# Fitting a nanobody to a DUF7673 domain

Arginine and lysine on a protein surface invite acidic partners, but burying a charge costs the water that surrounds it. The site considered here, on a DUF7673 domain-containing protein from Pseudomonadota, sets such basic residues among small helical side chains and exposed leucine and valine. A binder has to suit charged and nonpolar surface within a short distance of each other.

Target sequence: MSLIPDHGGELEGMRRRKSESTAKGGKAFLRLLSLAEAGDSGQHHTVARFIASTYKGQDFPYDLYNLRLVDVAIGDDMLTRLDALRWAQVDLHTLVTDGDQRIRAVLTRWDI

Starting nanobody (VHH) sequence: EVQLVESGGGLVQAGGSLRLSCVASGIISDNDVLAWYRQPPGNERDWVATIIDDLSGYADSVKGRFTVSRDNAKNTLYLQMNSLEPEDTATYYCWDTIDKIWGQGTLVTVSS

Backbone model:
Amino acid sequence: MSLIPDHGGELEGMRRRKSESTAKGGKAFLRLLSLAEAGDSGQHHTVARFIASTYKGQDFPYDLYNLRLVDVAIGDDMLTRLDALRWAQVDLHTLVTDGDQRIRAVLTRWDI
Amino acid sequence: EVQLVESGGGLVQAGGSLRLSCVASGIISDNDVLAWYRQPPGNERDWVATIIDDLSGYADSVKGRFTVSRDNAKNTLYLQMNSLEPEDTATYYCWDTIDKIWGQGTLVTVSS
């Protein structure tokens, strides 16, 4: 334990929380994007609409009850993505190679 | 208060290479969401690259030519710029996405 007072401990804790949430959210976004790019089932359509809503929420509002329509692992990734979204640190598609292009292709694929 | 200091800019001929560095100073030791932006003369700042954890993304105009990396032991962000073109001429800034802090910038001039 440091003898120096920890004046930055809570601020550093919150900073680390935002950073970890953003990193996990980016990885969750990648998994969800890959599912929407490759899948062809109703739950993958639900994932595609989720991706649209976190990309441009005003254009693509999302029915939150859709969280009940996906496998648990997919729902966990959706919640992880939303955790990153609330901190508003960065648009997650900018953290993914070709993210904007990949999202637009998903929207076209699913006619969203 | 966190400060970001860029270095490594200079004059280089087209086709050449430069490596930019951005050293984070102050009390923050884990800047996990870091980015490079650039501002061409007379224009607005454009996003170049972002790195978080093991994820990285690039603007289309630099993809395949630029590589962002980080040395966590040195708290330093790097931008390796290869196959430079006159259009890459700009002041390059590092950006701390979590703390919303810009560096002072380093000028890169690419001659024809």

All structures and binding outcomes here are computer predictions, not measurements. Residues are numbered sequentially along each chain, without an antibody numbering scheme. Substitutions are always in the binder, and each design is compared with the parent sequence, meaning the best one so far.

## The three binder loops

The starting nanobody has no reliably modelled placement on the target, so its residues have no assignable contacts. The first design makes D99T in CDR3, exchanging an acid for a small neutral side chain. The predicted effect on binding is a loss. The placement remains uncertain, leaving no contacts to explain the result.

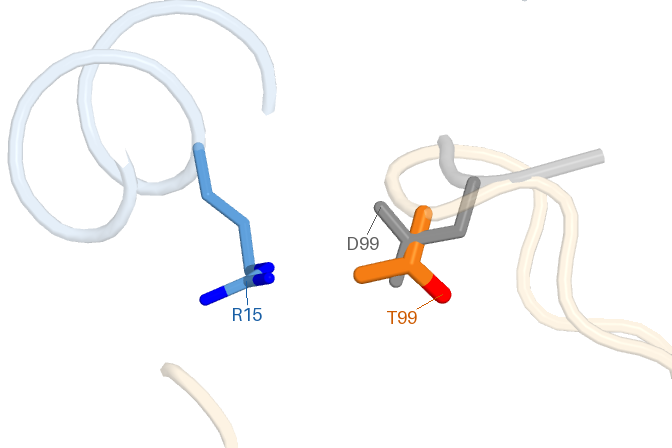
D99T is shown near target R15, with the old side chain gray, the new one orange and target residues blue. Only one of the repeated predictions is pictured each time, with dashes for its possible hydrogen bonds; the text follows the consensus of the predictions, so the two can differ.

T50Y in CDR2 and T97K in CDR3 replace two threonines, neither with a known partner, by an aromatic ring and a long cation. With this pair, the binder is expected to bind less avidly. No dependable pose emerges, and the two effects cannot be separated.

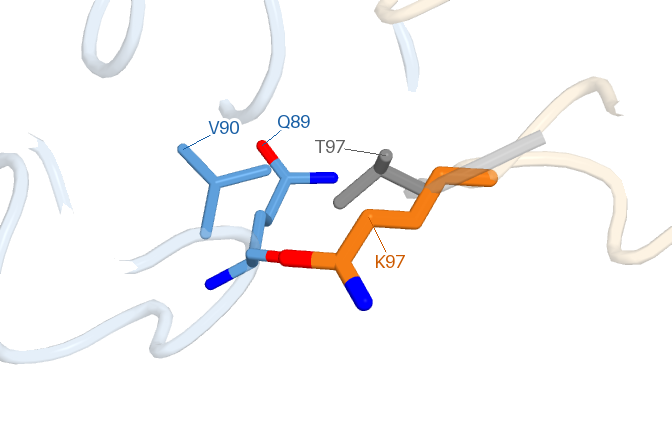
T97K is shown with target Q89 and V90.

D54S removes an acid from CDR2 while T97E adds one to CDR3, again at positions without defined contacts. In this variant, the binder's computed hold is weaker. Net charge is unchanged, but without a settled pose the cause stays open.

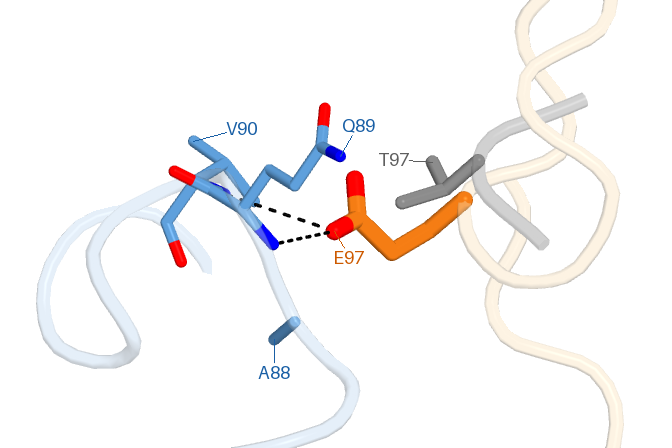
T97E is shown with target A88, Q89 and V90.

I28L in CDR1 and L55V in CDR2 reshape two aliphatic side chains whose partners are unknown. The prediction is a loss of binding. This complex is also too uncertain to interpret, and the starting sequence remains the parent.

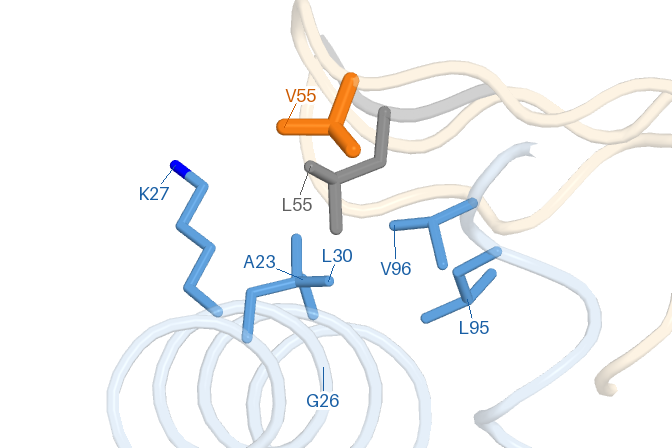
L55V is shown with target A23, G26, K27, L30, L95 and V96.

V33P puts a proline in CDR1, and W95M trades a bulky ring for a flexible chain at the base of CDR3. Neither old residue has an assignable contact. With both, the binder is predicted to bind far more avidly, and they enter the parent sequence.

A defined pose now appears, with binder P33 against target S19, while binder M95 has no consistent partner. Proline may restrain its loop, and methionine may let CDR3 settle differently, but neither substitution can be credited alone.

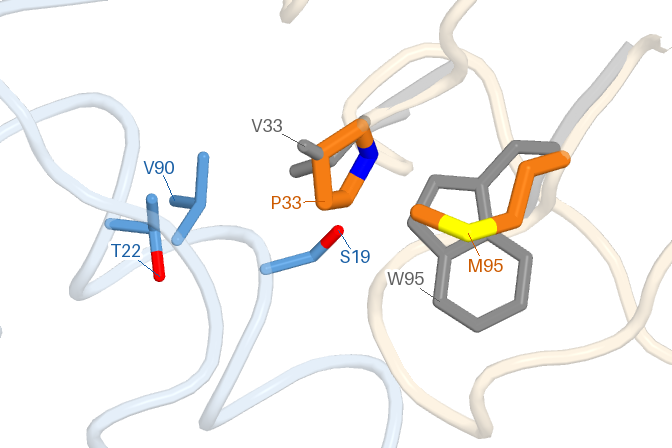
V33P and W95M are shown with target S19, T22 and V90.

## Around target K27 and L95

D53F and S56T both alter CDR2. In the parent, binder D53 forms a salt bridge with target K27, and binder S56 shares a backbone-to-backbone hydrogen bond with target L95. The variant's modelled hold is much weaker, and its placement becomes uncertain. Phenylalanine cannot pair with the lysine's charge, which is a plausible cause, although this design does not separate the two substitutions.

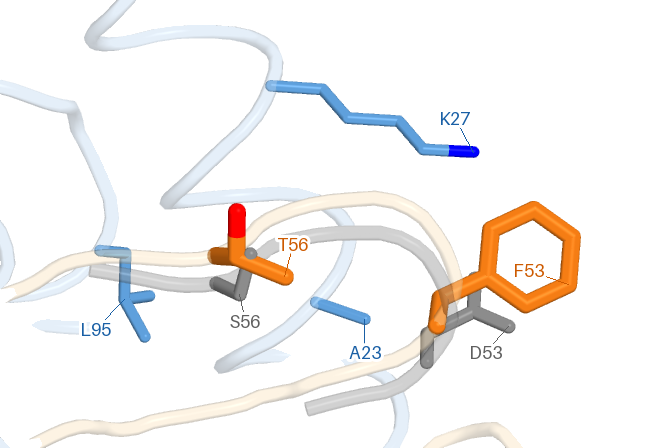
S56T and D53F are shown with target A23, K27 and L95.

T50S removes one methyl group from a CDR2 residue that rests against target L95. The predicted result is a large gain, and S50 is carried forward.

Serine keeps the packing and adds a hydrogen bond to the backbone of target L95. Binder W47, in the framework, moves from target T94 to L95 and V96, and binder P33 reaches target T22. Binder L55 and K63 give up packing against target G26 and D98, respectively. Removing the methyl probably lets the hydroxyl approach the backbone and the neighboring side chains seat more closely.

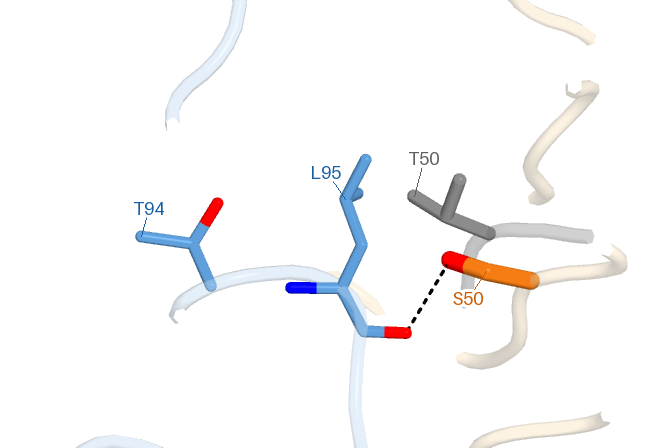
T50S is shown with target T94 and L95.

T97D places an acid in CDR3, where the binder's threonine lies against target V90 and L95. With it, the binder is expected to bind far less avidly. Aspartate retains only the V90 contact, binder W47 slips back to target T94, and binder P33 loses target T22. A carboxylate is costly to strip of water, and these two nonpolar partners probably offer little in return.

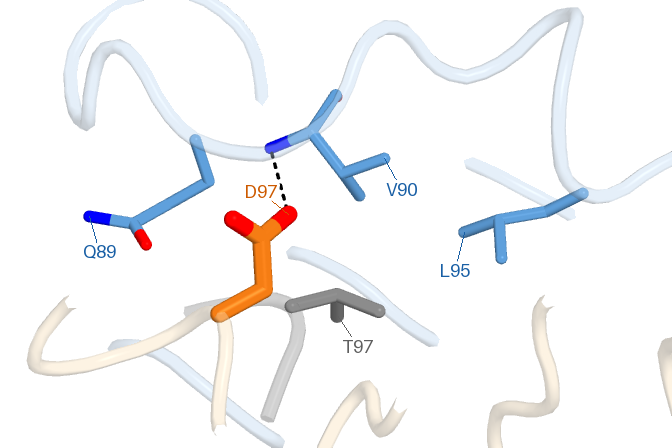
T97D is shown with target Q89, V90 and L95.

I28D and T97E add two acids. Binder I28 only grazes target R15, while binder T97 sits on target V90 and L95. In this variant, the predicted hold is much weaker.

The nanobody adopts a different pose, in which its D28 has no stable partner and its E97 touches target L30 and pairs with target R102. A new salt bridge is thus no guarantee of improvement. The result fits the idea that the V90 and L95 patch disfavors an acid, though I28D may contribute.

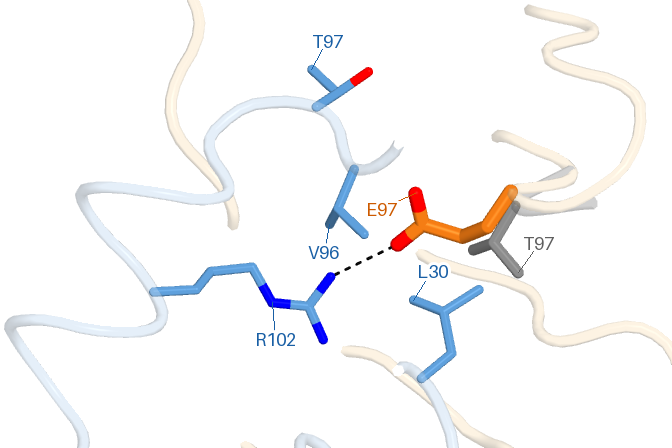
T97E is shown with target L30, V96, T97 and R102, with the old binder laid onto the new pose.

D53E lengthens by one methylene the CDR2 acid that touches target A23 and pairs with target K27. The computed effect on binding is a loss. Glutamate keeps both interactions, so the contacts do not explain the decline. Its extra flexibility may make the same salt bridge more costly to form.

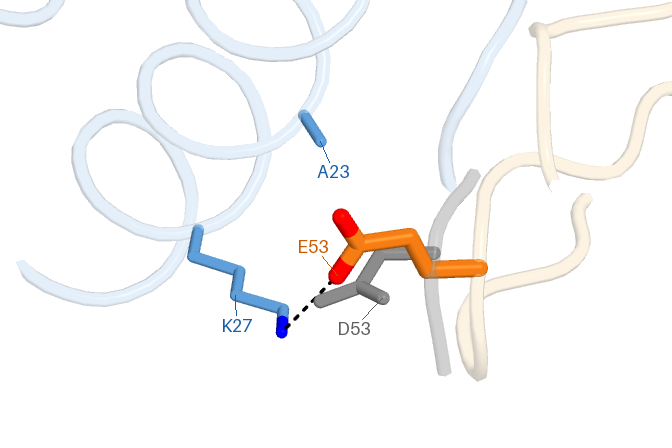
D53E is shown with target A23 and K27.

## The basic helix and the patch beside it

S56K and D99K introduce two lysines. Binder S56 makes only glancing contact with target T97, whereas binder D99 forms salt bridges with target R15 and K18. With this pair, the binder is predicted to bind much less avidly, and no reliable pose remains. Putting a positive charge opposite two basic residues is the likelier problem, but the effect of S56K is not isolated.

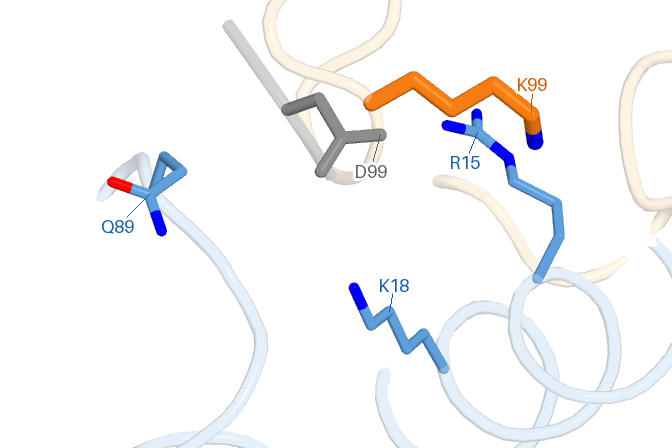
D99K is shown with target R15, K18 and Q89, with the variant laid onto the earlier design's pose.

S50W puts the largest side chain where the binder's serine packs against target L95 and hydrogen bonds to its backbone. The variant's computed hold is far weaker.

Tryptophan touches target T22, V90, L92 and L95 and hydrogen bonds to target T94. However, the bond to the L95 backbone disappears, binder W47 leaves target L95 and V96 for T94, and binder P33 loses target T22. The ring seems to win its own contacts at the expense of its neighbors' fit.

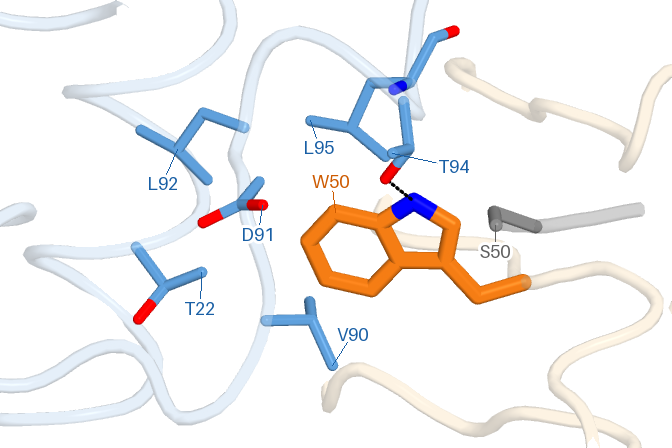
S50W is shown with target T22, V90, D91, L92, T94 and L95.

S50T restores the methyl at the serine bonded to target L95, and D53A removes the acid that meets target A23 and K27. The prediction is a large loss of binding.

Binder T50 still touches target L95 but lacks the hydrogen bond, and binder A53 hardly reaches target K27. Binder W47 again trades target L95 for T94, while binder I27 and P33 lose target E12 and T22, respectively. Both substitutions remove a polar interaction, so both may contribute.

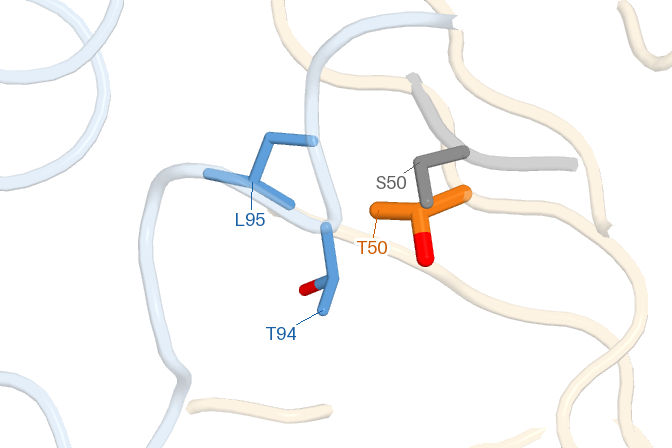
S50T is shown with target T94 and L95.

D53Y, made alone, replaces the same partner of target A23 and K27 with a neutral aromatic residue. With it, the binder is expected to bind far less avidly. The pose changes, bringing the tyrosine against target R31, L35, A73, I74 and D77, with a hydrogen bond to D77. These contacts apparently cannot replace the original arrangement, which suggests that the short acid helps to position CDR2.

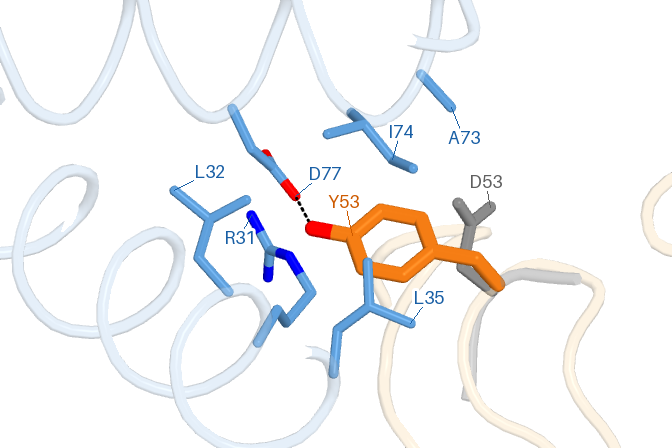
D53Y is shown with target R31, L32, L35, A73, I74 and D77, with the old binder laid onto the new pose.

I98F enlarges a CDR3 residue that nestles against target R15, K18 and T22. In this variant, the modelled hold is much weaker, and the binder has no dependable placement. Isoleucine can lie along the hydrocarbon portions of arginine and lysine. A broad, rigid ring may not fit the same space, though there is no pose to confirm it.

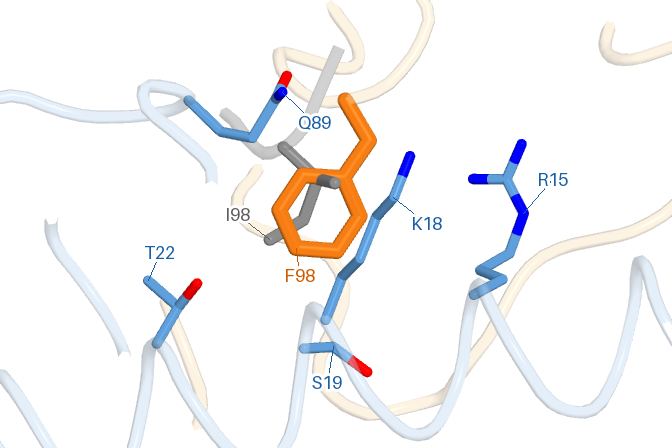
I98F is shown with target R15, K18, S19, T22 and Q89.

D99S substitutes a small hydroxyl side chain for the binder acid that bridges target R15 and K18. The predicted effect is a large loss, again without a settled pose. Because this is a single substitution that introduces neither bulk nor positive charge, the missing carboxylate is the likely cause.

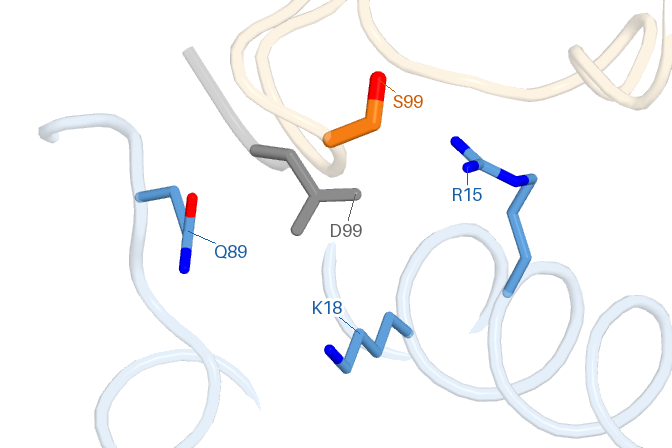
D99S is shown with target R15, K18 and Q89.

## The CDR2 edge and the contacts near target S19

S56T, now on its own, adds a methyl to a CDR2 residue that just brushes target T97. With it, the binder is predicted to bind more avidly, and T56 joins the parent sequence.

Threonine makes the same marginal contact, so its own interactions do not explain the gain. Elsewhere, binder S29 acquires a hydrogen bond to target S19 and binder L55 regains target G26. The branched side chain may act through loop shape. The result also points toward D53F as the trouble in the earlier pairing, although that design had a different parent.

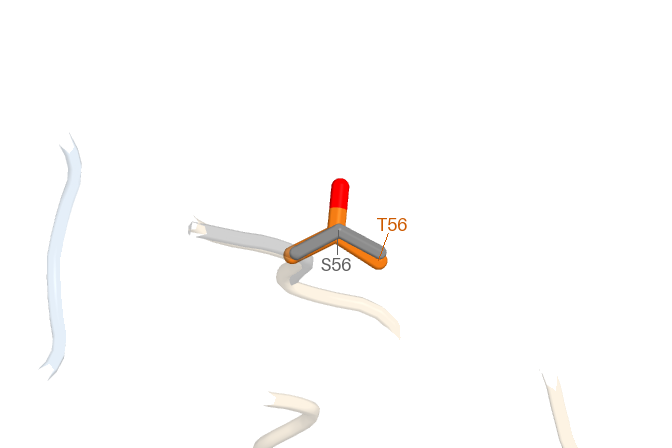
S56T is shown with no target residue close enough to be drawn.

D99N keeps the size of the CDR3 aspartate but removes its charge, which in this parent pairs with target R15. The variant's computed hold is far weaker.

Asparagine scarcely touches target R15. Binder D32 loses its own salt bridge to that arginine, and binder I27 and S29 lose target L11 and R16, respectively. Binder I98 gains target T22 and binder K100 gains target Q89, evidently without compensating. Since threonine and serine also fare poorly here, charge appears to be what position 99 supplies.

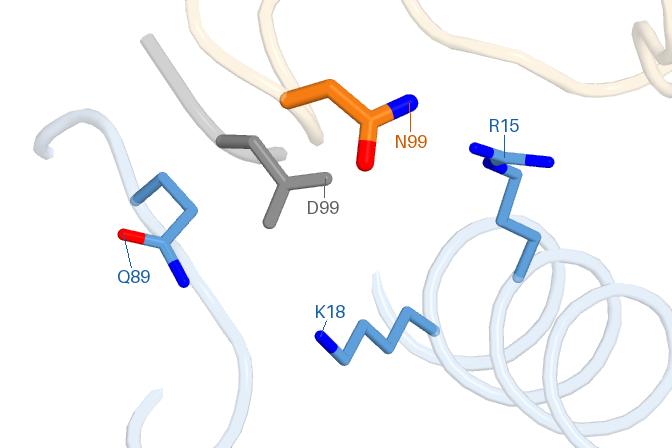
D99N is shown with target R15, K18 and Q89.

P33L and D53E lengthen two side chains. Binder P33 rests on target S19 and T22, and binder D53 meets target A23 and K27. The prediction for the pair is a large loss.

The pose shifts, and binder L33 lies against target V90 and L95 instead. Binder E53 keeps the aspartate's partners, but binder I27 and S29 lose their packing on target L11, E12 and R16. Leucine may draw CDR1 away from the helix, though D53E is already unfavorable alone in an earlier parent and may share the blame.

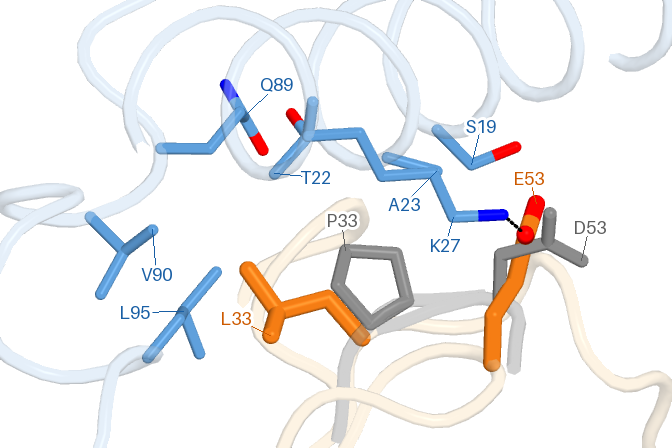
P33L and D53E are shown with target S19, T22, A23, K27, Q89, V90 and L95.

## The assembled interface

The best design carries V33P, T50S, S56T and W95M. It is predicted to bind far better than the starting nanobody, and its interface is modelled with confidence.

Final sequence: EVQLVESGGGLVQAGGSLRLSCVASGIISDNDPLAWYRQPPGNERDWVASIIDDLTGYADSVKGRFTVSRDNAKNTLYLQMNSLEPEDTATYYCMDTIDKIWGQGTLVTVSS

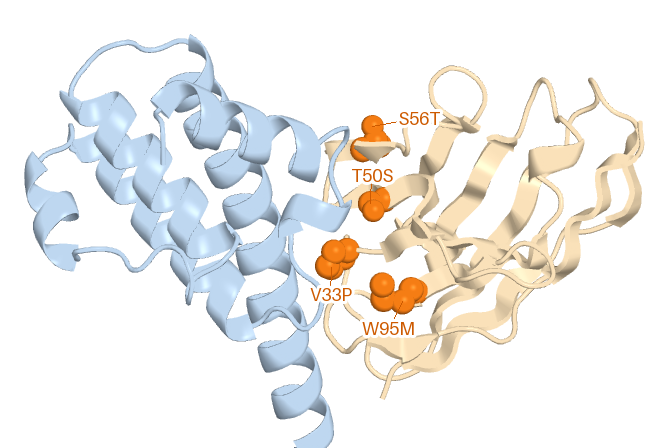
The whole final complex is shown with the target pale blue, the binder pale orange and the side chains that differ from the start as orange spheres.

## What this target wants from a binder

The predictions favor acids facing the target's basic residues. Binder D32, D96 and D99 converge on target R15, and binder D53 and D54 pair with target K27. Aspartate is preferred over every alternative tried at 53 and 99, while D32, D96 and D54 are never varied alone.

Between these charges, the models favor compact side chains: binder P33 against target S19 and T22, and binder I98 against target R15, K18 and S19. Binder I27, S29, I52 and L55 extend the contact along the target's helical surface.

At the nonpolar patch, the preferred residue at binder position 50 is serine, small enough to bond to the backbone of target L95 while binder W47 covers target L95 and V96. Binder T97, which packs against target V90 and L95, is best left uncharged, and binder M95 also rests on V90. Threonine is favored over serine at binder position 56, probably for an indirect reason.

The predictions argue against aromatic bulk at binder positions 50, 53 and 98, an acid at 97, and loss of the negative charge at 53 or 99. They also caution against judging a side chain by its own new contacts, since these can come at the cost of the surrounding fit.